# Side-chain replacements in a minibinder against a DUF3710 protein

The binder covered a stretch of β-sheet, with a neighbouring helix and loops, on a DUF3710 domain-containing protein from Microbacterium sp. AB. It had 64 residues, and it laid its helix across the sheet while its first strand paired with a target strand.

Target sequence: MGGAAPAARSRAEDGPFDESEANPVRPYIDLGGIKILPREGLNLRLEVEEQSKRIVAVGLDYAESTLQVQPFAAPRSTGLWEETRDQIRDQVRQQGGRVEEREGPLGPELLAEVPVVAGGGGSEKRLARFIGVDGPRWFLRGVVGGLATSDLGAAERIEDLFRSIVVVRGGTPMPPRDLIPLKMPQSPGAA

Starting binder: QDPKIESLLFRFLLNFKKEMRRYLIDIHFLPNGELELEISYYRVRKEGNEIEIIFERTEKIIIR

In silico complex, binder last:
């Protein structure tokens, strides 16, 4: 049956990577549940819950865009991205936004037009891309804002950044859908 | 467009919990191996269906 199209390269080859698939010589920023490959122009932001001191999300500024990522524990037998897309779709629509599913370079994604109100900025609609990839016992969720929602060059750069992320599920038992623990980084020179 | 506001707007779209207090840490890796942390404290004001993010203060600290 020689008529099949060539298969797309797999997640294990192109990323985002499981910890077992990472190239160990790369100078990752170690945030516990994920590792980030640094690059010129990248800014790192952590969102922390004040009472618990838990880091709840990782924000990356890059290519005139934002990429927010969260790693979650997932069941062995089932990915989480499909159900997460359904939840996001419902939430966007409930808040008066528009959303469409499309096939992206990482698989299915959502492109949303969401109504937003910023402090001094007044009401407007913003584009967001919701991306996600299921891996071995984990799920990596991304939210893309800024130039990468509309510009192909910026989109490719953000997608490359997302693919370069390593998810560190670890062996500790965790309930599915829980956030995989994140931590403050050390300086790259401290190793 | 302010990246701090951008990152927070989509967080509140997906999972709003106004009772949870949070802050942002921008991390800068200094040439001498230290980390400079810019910590931004904010509150959320909800009026009707509109959510406003108000930054209250920013602190900078350096750690090794």
């Amino acid at each position: 049956m020689g008529g099949a199209a060539p298969a797309a390269r797999s997640r294990a080859e192109d990323g985002p990577f499981d910890e077992s698939e990472a190239n160990p010589v790369r100078p990752y920023i170690d945030l516990g549940g994920i590792k980030i490959l640094p690059r010129e122009g990248l800014n790192l932001r952590l969102e922390v819950e004040e009472q618990s001191k838990r880091i709840v999300a990782v924000g990356l500024d890059y290519a005139e865009s934002t990429l927010q990522v969260q790693p979650f524990a997932a069941p062995r037998s089932t990915g989480l991205w499909e159900e997460t897309r359904d939840q996001i779709r419902d939430q966007v629509r409930q808040q008066g936004g528009r959303v469409e599913e499309r096939e992206g370079p990482l698989g299915p994604e959502l492109l949303a037009e969401v109504p937003v109100v910023a402090g001094g900025g007044g009401s407007e609609k913003r584009l967001a891309r919701f991306i996600g990839v299921d891996g071995p016992r984990w799920f990596l969720r991304g939210v893309v804002g800024g130039l990468a929602t509309s510009d192909l060059g910026a989109a490719e750069r953000i997608e490359d950044l997302f693919r370069s992320i390593v998810v560190v599920r670890g062996g500790t038992p965790m309930p599915p859908r829980d956030l995989i623990p994140l931590k403050m980084p050390q300086s790259p020179g401290a190793a | 467009q302010d990246p701090k506001i951008e990152s927070l707007l989509f967080r509140f779209l997906l999972n709003f919990k106004k009772e949870m207090r949070r802050y942002l840490i921008d991390i800068h890796f200094l040439p001498n191996g230290e980390l400079e942390l810019e910590i931004s404290y904010y509150r959320v004001r909800k009026e009707g269906n509109e959510i406003e993010i108000i930054f209250e203060r920013t602190e900078k600290i350096i750690i090794r």

All structures and binding effects here were computed, not measured, and may be mistaken. Each trial altered the current lead, initially the starting binder.

1. The binder was altered by Leu14Ala and Phe29Leu, and its predicted grip loosened. In the helix, Ala14 lost the contact with target Ile88. On the first strand, Phe29 had rested against target Ile29, Leu44 and Pro185, whereas Leu29 reached only Pro188. Either loss of hydrophobic contact could have been responsible, and the pair was dropped.

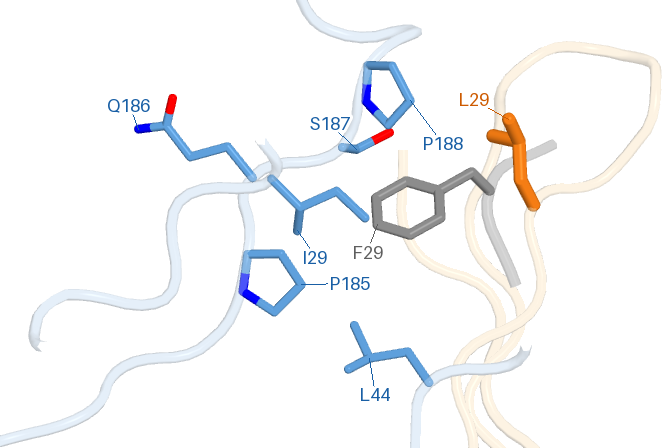
Phe29Leu, with the old side chain gray, the new one orange, and target residues including Ile29, Leu44, Pro185 and Pro188 blue. The close-ups each come from a single predicted structure, whose polar contacts are dashed; the text counts only contacts that most of the models share.

2. With Phe29His, the binder underperformed the current lead in the prediction. Histidine made no lasting target contact, and binder Ile27 lost target Met184. This nonpolar patch probably suited a large hydrophobic ring better than a smaller, polar one, so Phe29 stayed.

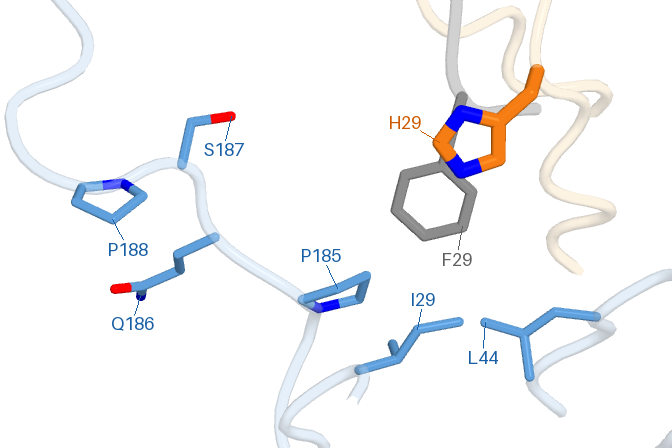
Phe29His beside target Ile29, Leu44 and Pro185.

3. Following Phe10Trp, the binder was expected to bind about as strongly as before. The larger ring on the helix kept target Val114, Ala128 and Val143 and added Ala112, Arg126 and Phe130, while binder Leu13 lost target Gln95. Wider contact brought no clear gain, and the lead was unchanged.

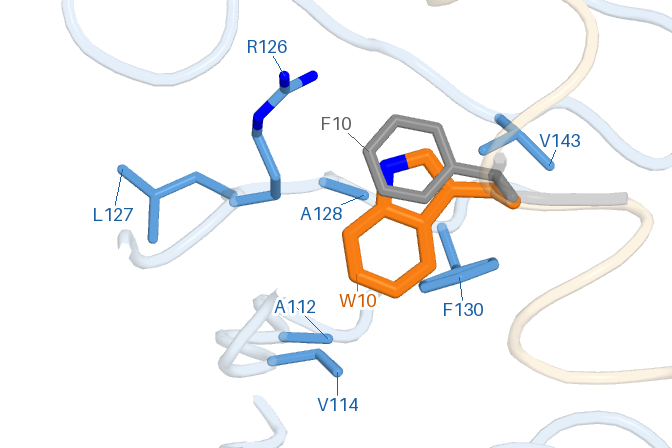
Phe10Trp among target Ala112, Val114, Arg126, Ala128, Phe130 and Val143.

4. Gln1Asn with Pro3Thr left predicted affinity about as it was. The terminal Gln1 had only grazed target Arg126, and Asn1 found no stable partner. Near the start of the helix, Thr3 lay against target Thr66 instead of Asp61. This exchange of peripheral contacts was not kept.

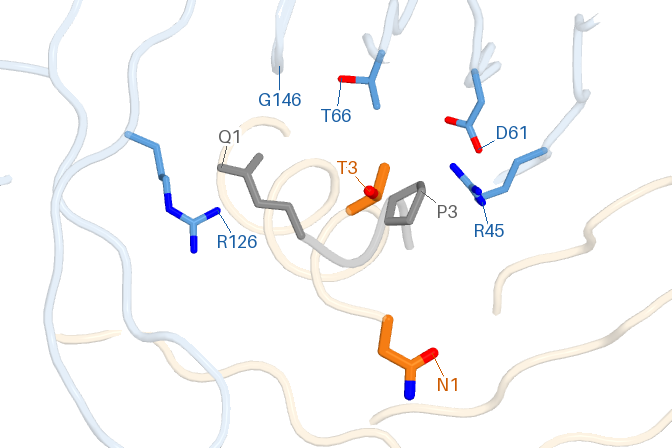
Gln1Asn and Pro3Thr near target Asp61, Thr66 and Arg126.

5. Checked in silico, Leu14Met looked like a wash. Leucine had touched target Ile88 and made a backbone hydrogen bond to Gln91. Methionine met target Arg141 instead, and binder Phe10 picked up target Phe130. The gains may have offset the losses, and Leu14 remained.

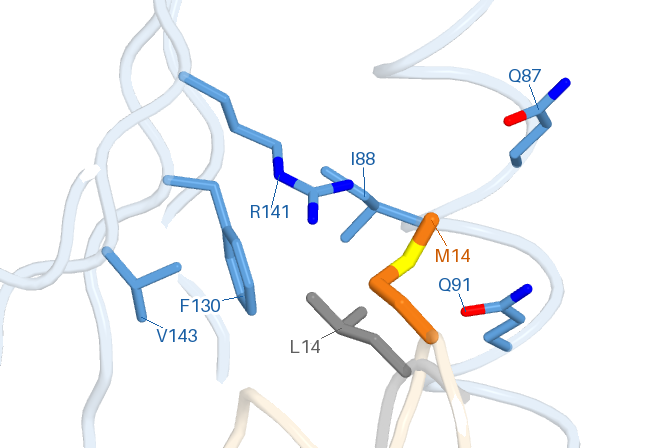
Leu14Met near target Ile88, Gln91, Phe130 and Arg141.

6. With Asp26Gln and Glu50Lys, predicted binding deteriorated relative to the current lead. On the first strand, Gln26 hydrogen-bonded to the backbone of target Leu44 but gave up Asp26's salt bridge to Arg45. On the third strand, Lys50 still touched target Val117. Binder Glu6 also lost its salt bridge to target Arg126. Poorer charge pairing was a plausible cause, though the effects of the replacements could not be separated, and both were discarded.

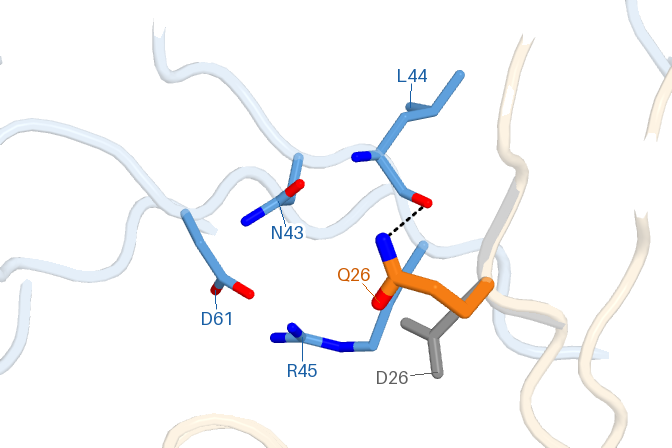
Asp26Gln beside target Leu44 and Arg45.

7. The binder was given Pro3Ser and Glu52Ser, and its modelled grip stayed much the same. Ser3 left target Asp61 and only brushed Thr66. On the third strand, Glu52 had lacked a steady partner, and Ser52 just reached target Val117. Such faint contacts seemed to count for little, and neither replacement was retained.

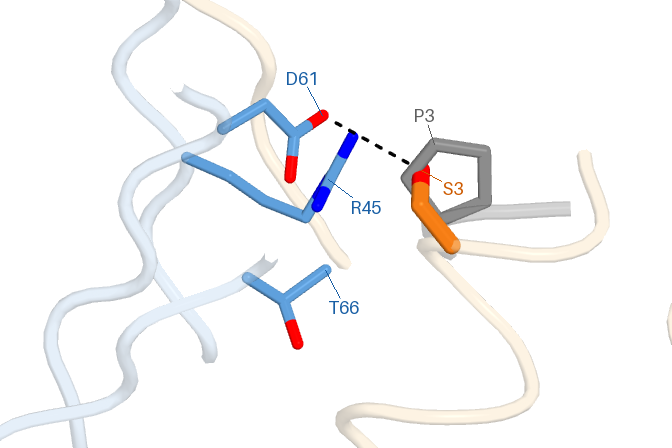
Pro3Ser near target Arg45, Asp61 and Thr66.

8. Carrying Ile27Ser and Phe29Met, the binder fell short of the current lead in the calculation, and it adopted a different pose. Ile27 had paired backbones with target Leu44 and nestled against Leu44, Leu46, Met184 and Pro185. Ser27 merely skimmed target Pro38 and Leu42, and Met29 held no contact. Replacing both hydrophobic side chains probably unmoored this end of the strand, so the lead stood.

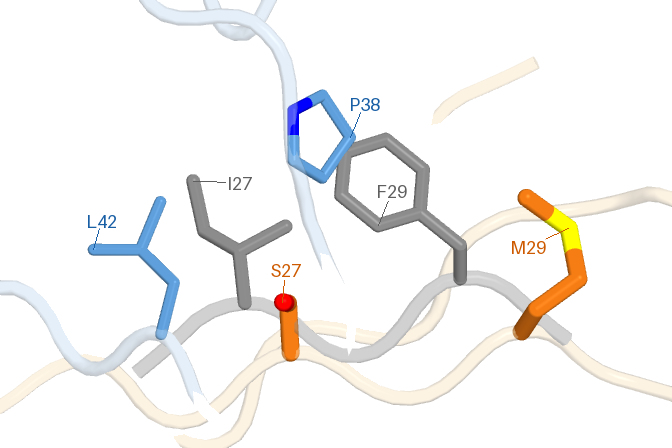
Ile27Ser and Phe29Met with target Pro38 and Leu42, the old binder laid onto the new pose.

9. Following Arg11Leu, the binder was predicted to bind more strongly. From the helix, arginine had touched target Gln68 and formed a salt bridge with Glu47, but it also lay near the positively charged Arg141. Leucine settled against target Val56, and binder Glu6 gained a hydrogen bond to target Thr66. Relief from repulsion, together with nonpolar contact, may have outweighed the lost salt bridge. This design became the current lead.

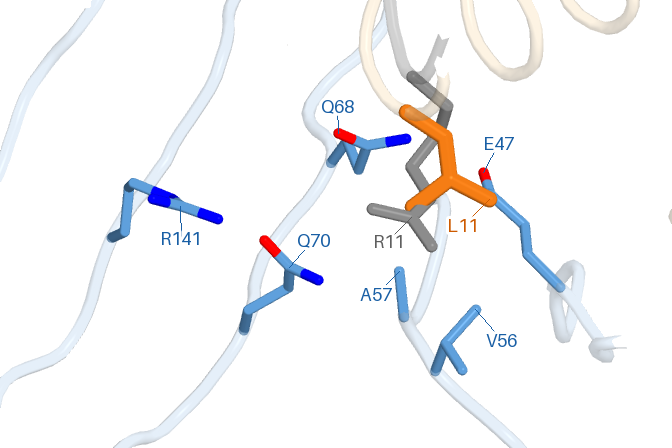
Arg11Leu among target Glu47, Val56, Gln68 and Arg141.

10. Gln1Leu with Asp2Glu made little difference to computed affinity. Leu1 leaned on target Arg126 more fully than glutamine had, while position 2 had no persistent contact with either acid. The binder's tip appeared to contribute little, and the pair was set aside.

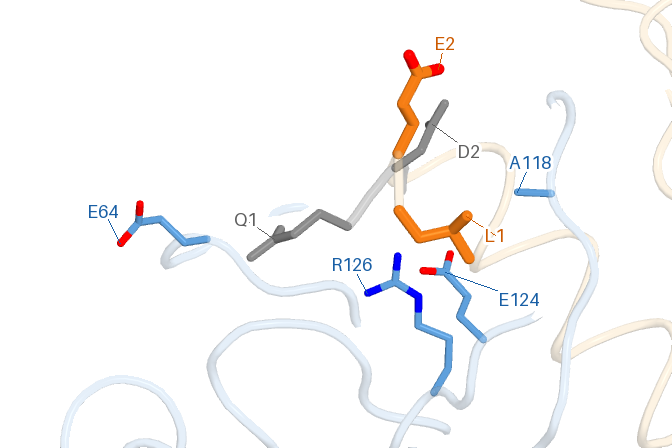
Gln1Leu and Asp2Glu near target Glu64, Glu124 and Arg126.

11. Leu11Ile with Glu52Asp looked like an even trade in the model. Ile11 exchanged target Val56 for Glu47, Ala57 and Gln68, and Asp52 came only lightly against target Val117. This was consistent with position 11 accepting either uncharged aliphatic side chain. The lead kept Leu11 and Glu52.

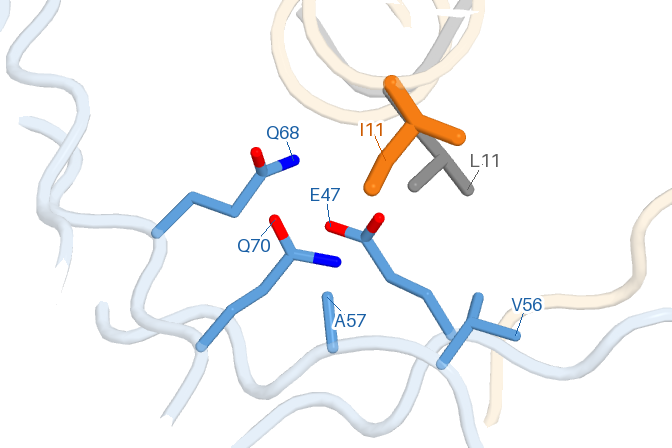
Leu11Ile among target Glu47, Val56, Ala57 and Gln68.

12. With Pro3Glu, predicted binding persisted essentially unchanged. Glutamate kept the contacts that proline now made with target Asp61 and Thr66, but put a like charge beside Asp61. A new salt bridge from binder Asp2 to target Arg126 may have compensated. Pro3 stayed.

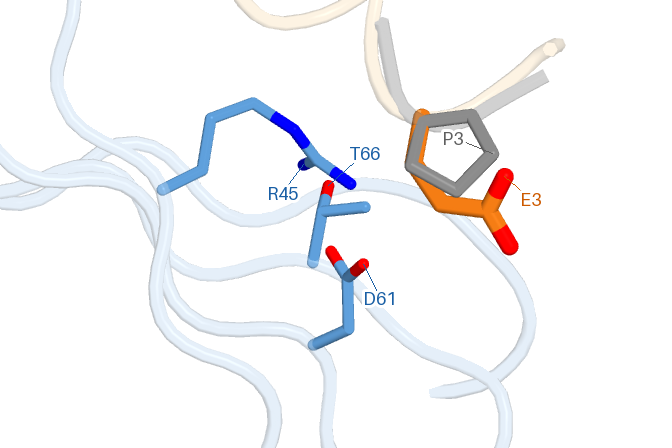
Pro3Glu beside target Arg45, Asp61 and Thr66.

13. The binder was altered by Leu9Ile, which kept its expected grip roughly as it was. In the helix, leucine had touched target Val116 and Arg126, and isoleucine retained only Val116. Elsewhere, binder Glu50 gained a hydrogen bond to target Ser123, while binder Lys4 lay close to the like-charged target Arg45. The replacement was not adopted.

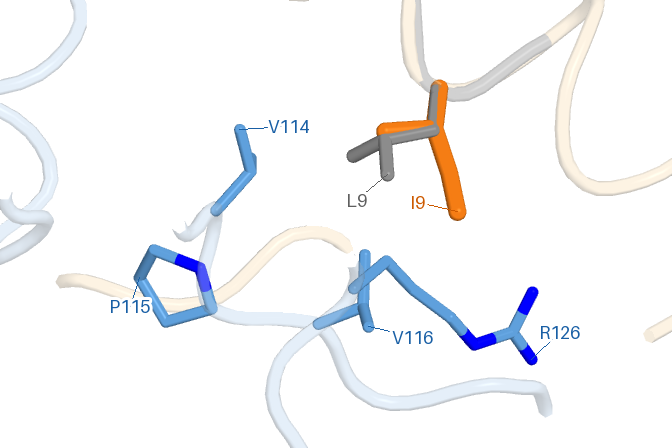
Leu9Ile near target Val116 and Arg126.

14. With Phe10Trp and Leu35Lys, the binder outperformed the current lead in the prediction. Phe10 had been touching target Ala128, Val143 and Gly145, and Trp10 spread over Val114, Arg126, Leu127, Ala128 and Val143. On the second strand, Lys35 left leucine's partner, target Ser187, to lie along Met184 and hydrogen-bond to the backbone of Pro185. Tryptophan alone had been neutral in trial 3, but that was before Arg11Leu, so the gain could not be assigned to lysine alone. Both were carried forward.

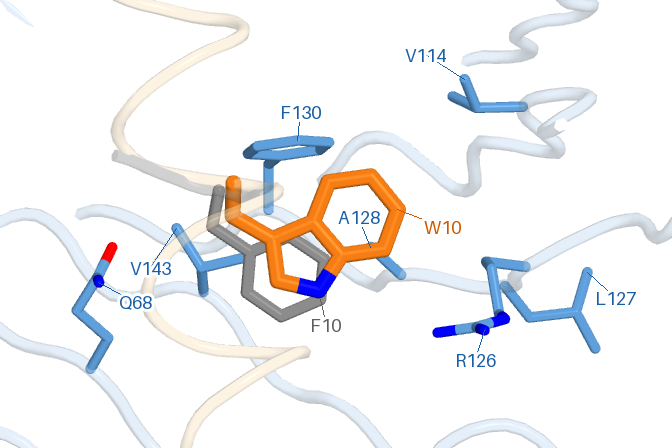
Phe10Trp among target Val114, Arg126, Leu127, Ala128 and Val143.

15. Following Leu9Met and Glu36Asp, the binder was computed to bind more strongly. Met9 kept target Arg126 but let go of Val116, and position 36, on the second strand, had no steady contact before or after. Binder Ser7 gained a hydrogen bond to target Gln68, Trp10 reached target Phe130, and Leu13 met target Gln91. The replaced residues' own contacts did not explain the gain, though the helix may have seated better. Both were kept.

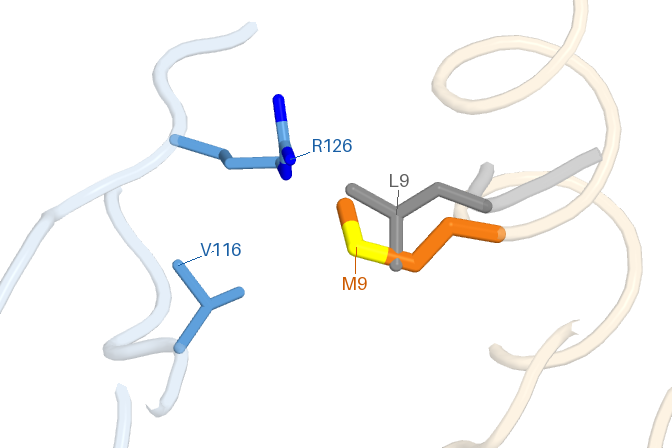
Leu9Met beside target Val116 and Arg126.

The best design overall carried Leu9Met, Phe10Trp, Arg11Leu, Leu35Lys and Glu36Asp. It was predicted to bind far better than the starting binder, with a confidently modelled interface.

Final binder: QDPKIESLMWLFLLNFKKEMRRYLIDIHFLPNGEKDLEISYYRVRKEGNEIEIIFERTEKIIIR

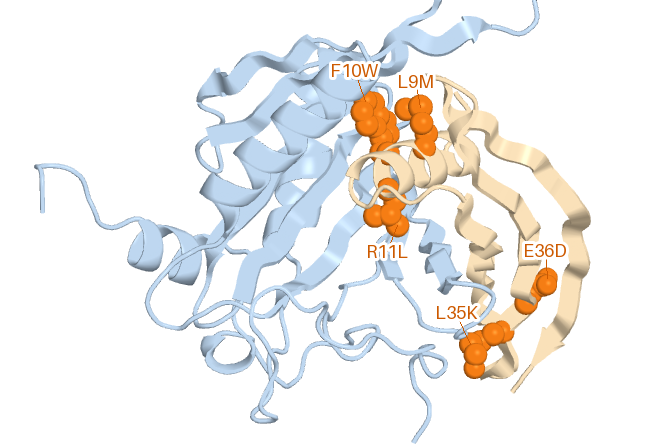
The final complex, with the target pale blue, the binder pale orange, and side chains that differ from the start as orange spheres.

For this target, the predictions favored a binder strand that paired through positions 21, 23, 25 and 27 with the backbone of target Glu50, Val48, Leu46 and Leu44. Bulky hydrophobic side chains suited its end, with binder Ile27 and especially Phe29 by target Leu44 and Pro185. The preferred designs also kept binder Asp26 opposite target Arg45, and binder Glu6 opposite target Arg126.

On the binder's helix, the predictions favored a large aromatic at position 10 over target Ala128 and Val143, an uncharged aliphatic at 11, and leucine or methionine at 14. Met9 and Lys35 each helped only as part of a tested pair, while positions 1 to 3 and 52 were tolerant. The choices to avoid were arginine at 11 near target Arg141, smaller or polar side chains at 27 and 29, and the combined loss of the binder's acids at 26 and 50.